Scientist: The target is ribosomal protein L7/L12 from Streptomycetaceae, possibly just one domain of it: MPEYVELVCDEMPLSVVVLDPGPRAVEVTKVLRRLTGLSLWHSKTLISSVPATVLEDLPEDAAATAATALREAGALVEVRRQPMSPAQS

The starting design is a 91-residue minibinder: PETLEELLEEMAELIEEAVEELEEEEGEEAERAERLLEFIFEHFGADPHAMIRAMRRVIEAIERSGRLSPRMRRIIRRMRDVIELLERLLQ

The two are predicted to dock like this:
């Protein structure tokens, strides 16, 4: 195995967090369904309990693109560096 | 057989379709109905009896507007059917 497989760790994984779906929850949910592949109901349930992490393990440009789409739909969105994944949370 | 989850998914889809129809209409009543549907969509499931009552009031307001497309009439009819099924499951 190449010794440089771990060089990809230079790219910190990012998550996208919805803080508030805003006044157009249907539009935000349609965007979420497109981004996550979940059903409309399940995508809607993601934003029923904000703050909600809706996407994980993204490179920076993918996280920015997703955040832009959600913000254009009217949501308040934050892109966060993913924390260490403890066995709890 | 229709489960609670299947009925909730259908209601979400019906609300989405209704919002799309109302977005094509002009007027303060259409905008208000759209905003009420958005609110119901966001909160449906948390207090389902209150949301069902709110949904019935929005349906009546849309019907009283007197400008129902054939598609909107079908949406509303199915919404009422889904509401009745949800009430039976939620008792």
């Amino acid at each position: 195995m190449p010794e440089y497989v771990e060089l990809v760790c230079d790219e910190m994984p990012l998550s996208v967090v919805v803080l508030d779906p805003g006044p157009r929850a249907v539009e935000v949910t349609k965007v979420l369904r497109r981004l996550t592949g979940l059903s409309l109901w399940h995508s809607k349930t993601l934003i029923s309990s904000v703050p909600a992490t809706v996407l994980e393990d993204l490179p920076e440009d993918a996280a920015a693109t997703a955040a832009t789409a959600l913000r254009e739909a009217g949501a308040l969105v934050e892109v966060r560096r993913q924390p260490m994944s403890p066995a709890q949370s | 057989p229709e489960t609670l989850e299947e009925l909730l998914e259908e209601m979400a889809e019906l609300i989405e379709e209704a919002v799309e129809e109302l977005e094509e209409e002009e007027g303060e009543e259409a905008e208000r109905a759209e905003r009420l549907l958005e609110f119901i969509f966001e909160h449906f499931g948390a207090d389902p009896h209150a949301m069902i009552r709110a949904m019935r009031r929005v349906i009546e307001a849309i019907e009283r507007s007197g400008r129902l497309s054939p598609r909107m009439r079908r949406i509303i009819r199915r919404m009422r059917d889904v509401i009745e099924l949800l009430e039976r499951l939620l008792q």

Where do they meet?

Colleague: The site comprises two helical stretches of the target, A25 to K30 and L40 to S48, plus nearby loop residues. The binder's first helix lies against target L40 and W41 and reaches V26 and K30, while its second covers target R24 to T29 and K44. All structures and outcomes here are computed rather than measured, with each effect coming from a comparison of predicted interface scores.

Scientist: Substitutions are in the binder, and each trial is compared with the parent, the best design up to then. What does L8→A do?

Colleague: It is far inferior by the score. L8, in the first helix, rests against target W41, and with alanine the prediction finds no reliable binding arrangement. A lone methyl group is probably too short to cover that indole ring.

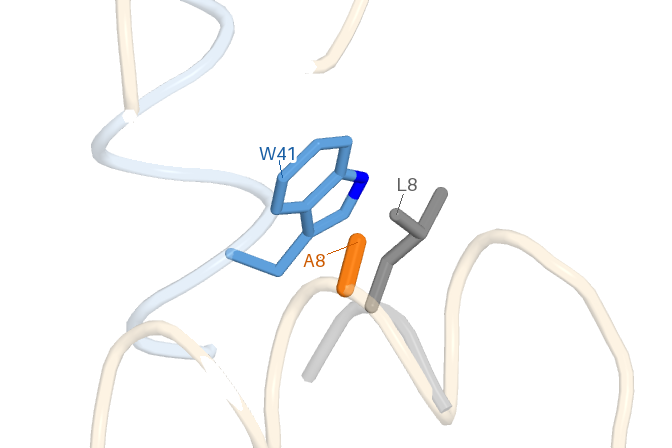
L8→A beside target W41, with the variant overlaid on the parent's pose, the old side chain gray, the new one orange and the target blue. Here and below, any dashes link polar atoms that lie close in one sampled model; the description keeps to bonds found in a majority of the models.

Scientist: And E16→F + F41→V?

Colleague: By the score, that pair is inferior. In the parent, first-helix E16 lies along target V26, K30 and L40, and second-helix F41 meets target A25, V26, T29 and K44. The variant's placement is uncertain. Added bulk at 16 or lost bulk at 41 could be responsible.

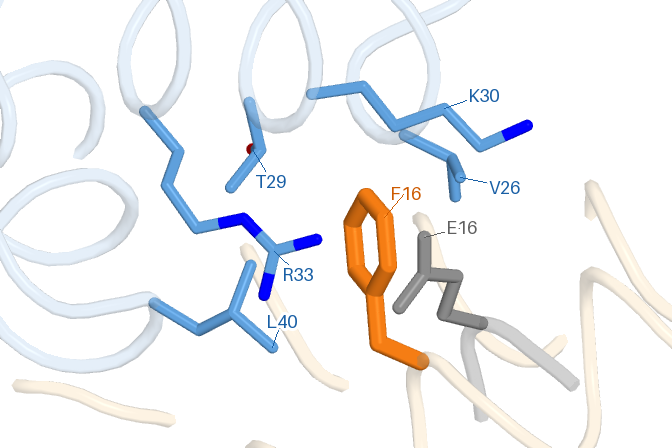
E16→F with target V26, T29, K30, R33 and L40.

Scientist: What about E16→F + E42→A + F44→Y?

Colleague: This is also inferior by the score. Binder E42 originally touches target A25, and the binder's loop residue F44 grazes target W41 and K44. Again no dependable complex emerges. Both trials with phenylalanine at 16 lose, which suggests the ring fits poorly, though neither isolates it.

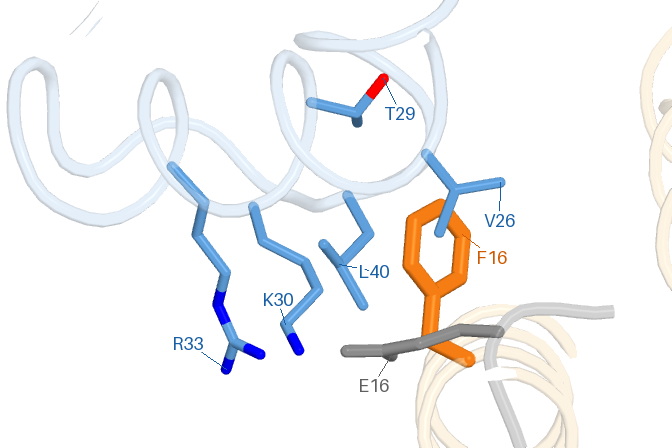
E16→F among target V26, T29, K30, R33 and L40.

Scientist: How does L8→Q fare?

Colleague: It is superior by the score and becomes the parent. Glutamine lies against target W41 as leucine does, and binder F41 gains contact with target L40. Unlike alanine, glutamine keeps enough length for the indole, and its polar tip may suit a partly exposed position.

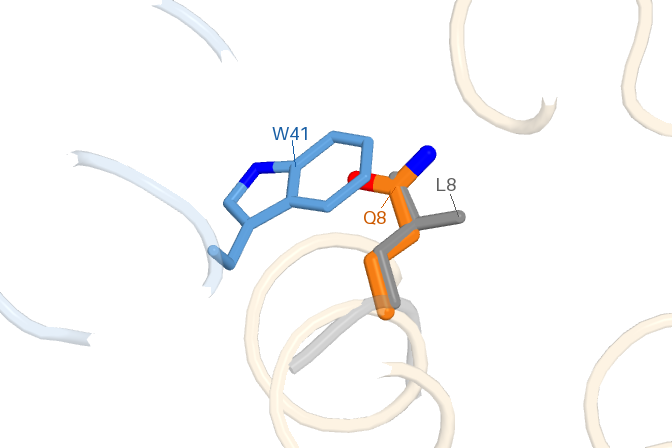
L8→Q next to target W41.

Scientist: With Q8 in place, what comes of F41→M + E42→A?

Colleague: The result is far inferior by the score. In the parent, F41 spans target A25, V26, T29, L40 and K44, while E42 touches A25 and hydrogen-bonds through its backbone to K44. The variant cannot be placed with confidence. Flexible methionine may be a poor replacement for a flat ring, but the substitutions aren't separated.

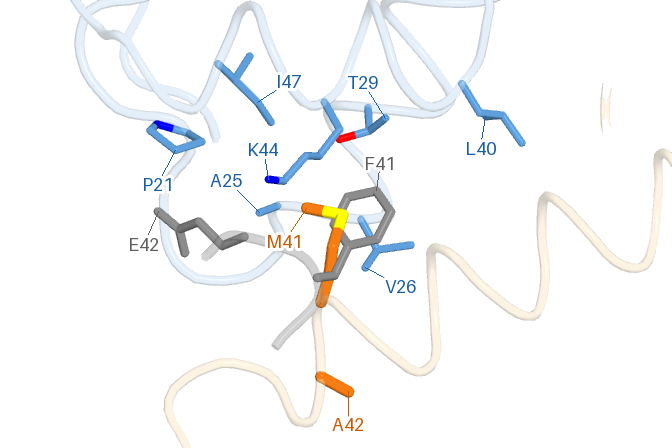
F41→M + E42→A with target P21, A25, V26, T29, L40, K44 and I47.

Scientist: And Q8→F + E13→V?

Colleague: Far inferior by the score. Q8 sits against target W41, and first-helix E13 touches target L40 and forms a salt bridge with target R33. The variant has no trustworthy docking. Valine cannot keep that charge pair, and phenylalanine may crowd the tryptophan; either could matter.

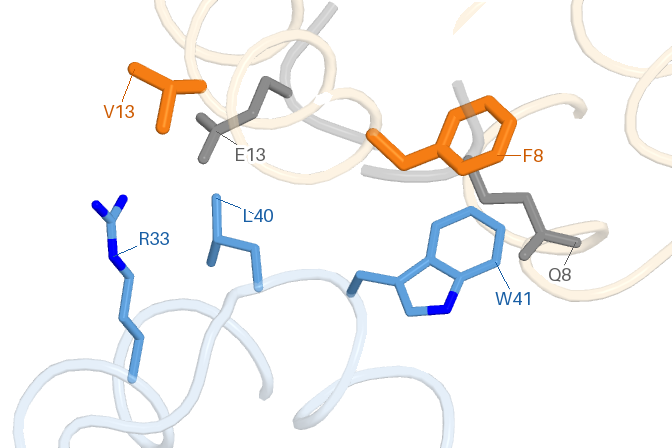
Q8→F + E13→V near target R33, L40 and W41.

Scientist: What happens with E9→I + E38→Y?

Colleague: The score ranks it far inferior. First-helix E9 hydrogen-bonds to target S39 and the backbone of L40 and W41, and second-helix E38 does likewise with the backbone of target A25 and V26. The variant finds no convincing position. Exposed backbone amides favor compact hydrogen-bond acceptors, so I suspect both replacements: isoleucine has no acceptor, and tyrosine is bulky.

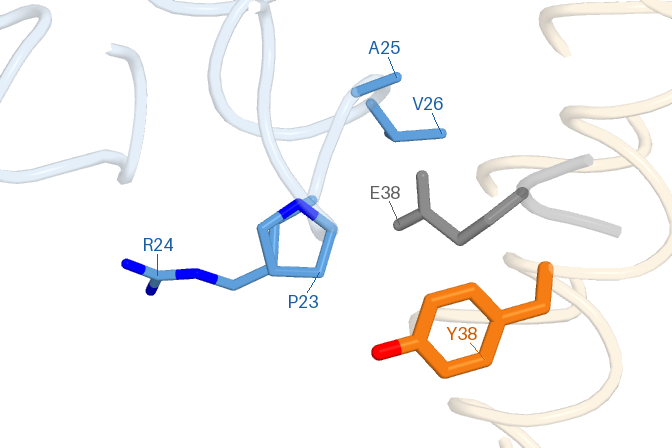
E38→Y overlaid on the parent's pose, with target P23, R24, A25 and V26.

Scientist: How about E38→N + E42→A?

Colleague: That is far superior by the score, and both substitutions carry forward. N38 keeps glutamate's contacts with target R24 and V26 and its hydrogen bonds to the A25 and V26 backbone. A42 only brushes target A25 and K44, and binder A12 loses its hold on target L40. The contacts don't explain the gain. Shedding two negative charges near target E27 might help, but neither substitution can take sole credit.

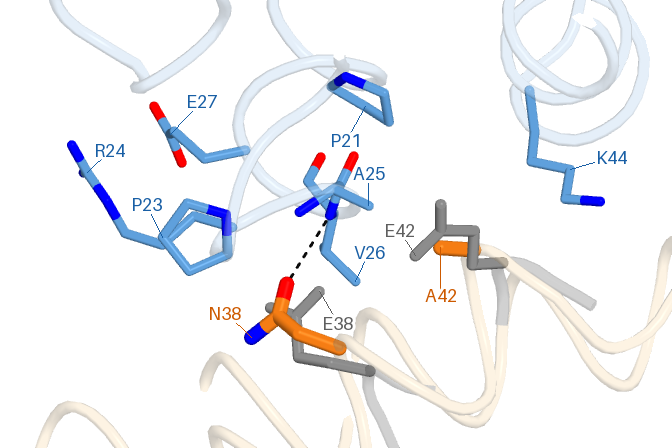
E38→N + E42→A with target P21, P23, R24, A25, V26, E27 and K44.

Scientist: From that parent, what does F41→S + F44→E give?

Colleague: A design far inferior by the score. Serine only skims target A25, V26, K44 and S48, a weak echo of the ring's broad contact. Binder E44 gives up even phenylalanine's light touch on target K44. Binder E9 gains contacts with target S39 and L40, but E16 leaves L40. The lost nonpolar surface is the likely cost.

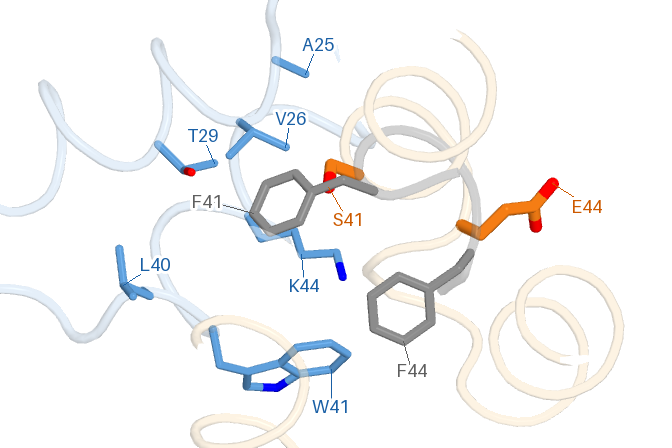
F41→S + F44→E with target A25, V26, T29, L40, W41 and K44.

Scientist: And F41→I + A42→V + F44→L?

Colleague: By the score it is far inferior, and the binder shifts. I41 meets target V26, T29, K30 and L40 but leaves A25. L44 settles against target L40, W41 and K44, and all three new residues make backbone hydrogen bonds to K44. Meanwhile, binder E16 moves from target V26 and K30 to R33, and binder E5 loses its hydrogen bond to target H42. The new contacts apparently don't repay the displacement.

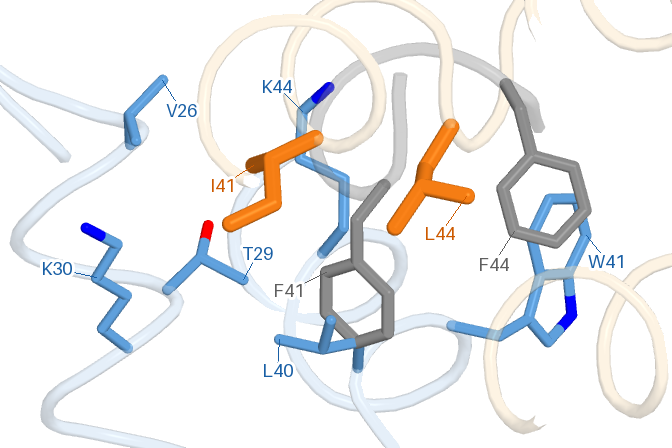
F41→I + F44→L, with the old binder overlaid on the new pose, beside target V26, T29, K30, L40, W41 and K44.

Scientist: What about F41→L alone?

Colleague: It is far inferior by the score. The ring's reach from target A25 across to K44 gives way to an unreliable complex. This trial isolates position 41, and since leucine is also hydrophobic, I infer that phenylalanine's size and flat shape matter.

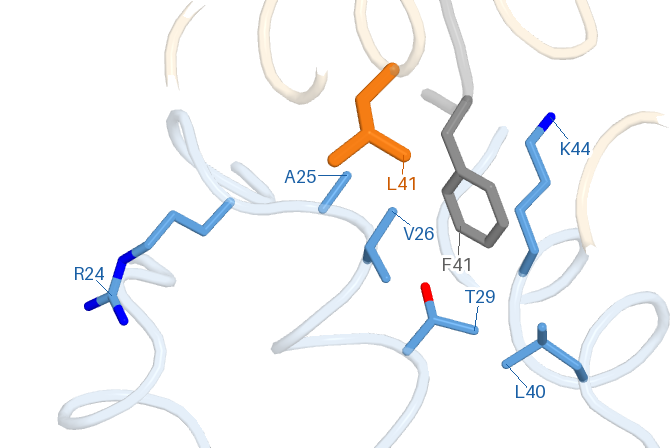
F41→L overlaid on the parent's pose, with target R24, A25, V26, T29, L40 and K44.

Scientist: How does E5→K + E9→K + F41→M do?

Colleague: The score makes it far inferior. In this parent, first-helix E5 hydrogen-bonds to target H42 and E9 leans on target W41. The variant's binding mode is unresolved. Reversing two charges may hurt, but losing the ring at 41 could be enough.

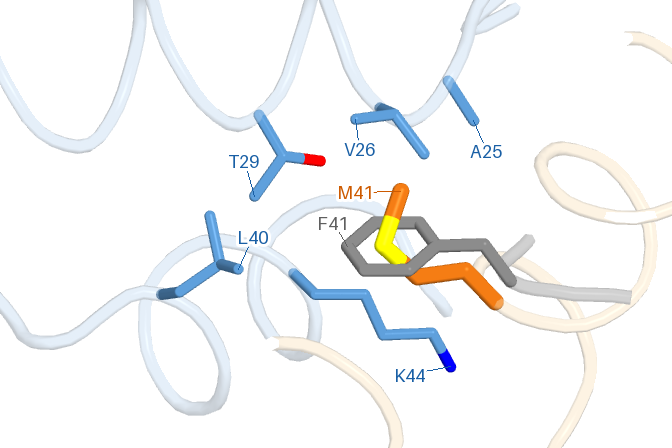
F41→M overlaid on the parent's pose, with target A25, V26, T29, L40 and K44.

Scientist: And A12→Q + N38→V + F44→L?

Colleague: That combination is far inferior by the score, with no settled placement. In the parent, first-helix A12 lightly touches target L40 and W41, and F44 grazes target K44. Glutamine may need too much room, and valine's side chain cannot make N38's hydrogen bonds to the target backbone. The blame can't be divided.

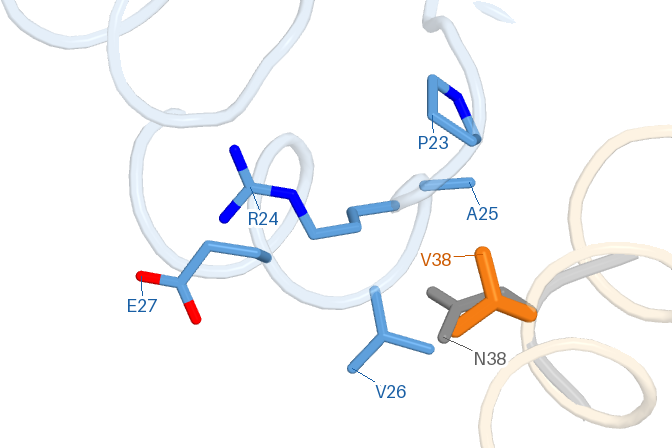
N38→V overlaid on the parent's pose, with target P23, R24, A25, V26 and E27.

Scientist: What is the outcome of E9→D + F41→Q + F44→M?

Colleague: Far inferior by the score, and the model is unsure where the binder sits. Aspartate shortens the side chain lying on target W41, methionine replaces a ring near target K44, and glutamine brings a polar group to the largely nonpolar patch around target V26. Given the leucine result, position 41 is my main suspect.

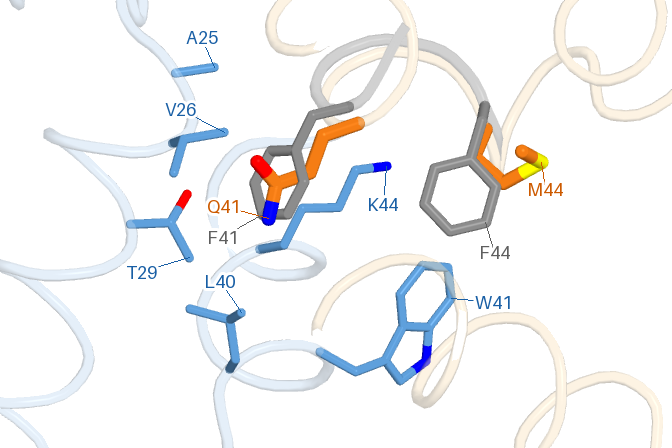
F41→Q + F44→M overlaid on the parent's pose, with target A25, V26, T29, L40, W41 and K44.

Scientist: What about E16→V + H43→N + E84→R?

Colleague: It is far superior by the score and becomes the parent. V16 keeps the contacts with target V26, K30 and L40, while giving up glutamate's salt bridge to K30. Binder Q8 gains a hydrogen bond to target W41, A12 regains target L40, and A42's backbone bonds to target S48. The E5 bond to target H42 and the F41 contact with target L40 disappear.

Positions 43 and 84, in the second and fourth helices, make no lasting target contact before or after. Compact valine plausibly suits this nonpolar spot better than glutamate or bulky phenylalanine, but the other two substitutions may contribute through folding or overall charge.

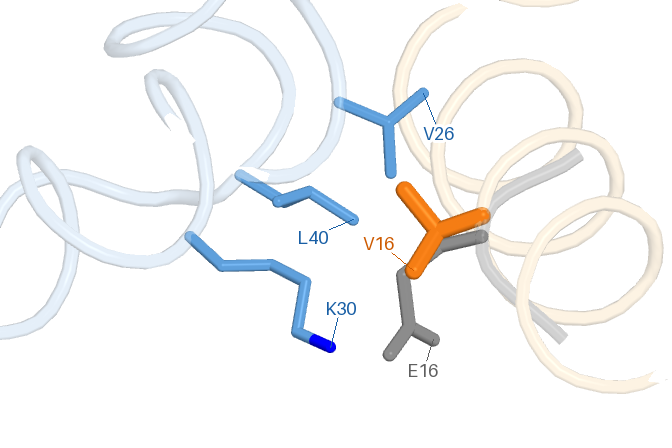
E16→V with target V26, K30 and L40.

Scientist: And Q8→R + N38→E?

Colleague: By the score, this is far inferior. R8 still lies on target W41 but lacks glutamine's hydrogen bond. E38 keeps the bonds to the target backbone yet loses N38's contact with target P23. Binder E9 also leaves target W41, F44 leaves target K44, and A42's bond to target S48 goes. Neutral amides seem to fit better, although these two effects aren't separated.

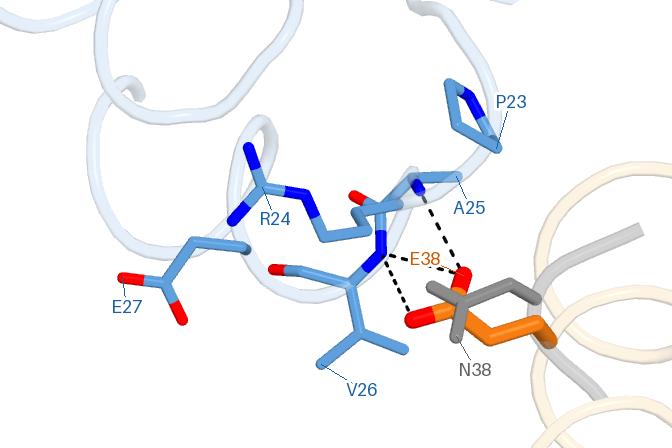
N38→E with target P23, R24, A25, V26 and E27.

Scientist: Which design is best overall?

Colleague: The one carrying L8→Q + E16→V + E38→N + E42→A + H43→N + E84→R. It is far superior to the start by the score, with a confidently predicted interface: PETLEELQEEMAELIVEAVEELEEEEGEEAERAERLLNFIFANFGADPHAMIRAMRRVIEAIERSGRLSPRMRRIIRRMRDVIRLLERLLQ

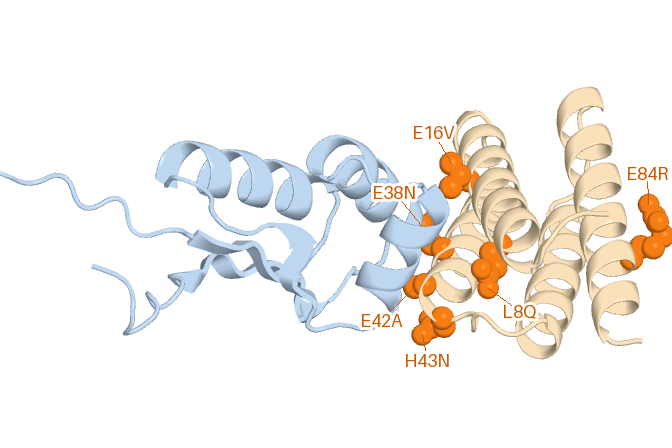
The whole final complex, with the target pale blue, the binder pale orange and side chains that differ from the start as orange spheres.

Scientist: So what does this target want from a binder?

Colleague: The predictions favor phenylalanine at binder position 41, against target A25, V26, T29 and K44; every variant replacing it loses. At 38 they favor a compact hydrogen-bond acceptor, asparagine, for the target's A25 and V26 backbone. Target W41 is best served by glutamine at 8, alongside E9, which also bonds to target S39, and the loop's F44.

The preferred design has small nonpolar residues at 12 and 16 against target L40, alanine at 42, and E20 pairing with target K30. The clearest things to avoid are alanine at 8 and losing the ring at 41. Bulky rings at 8, 16 or 38, and replacing E9, also look unfavorable, though that evidence comes only from combined substitutions.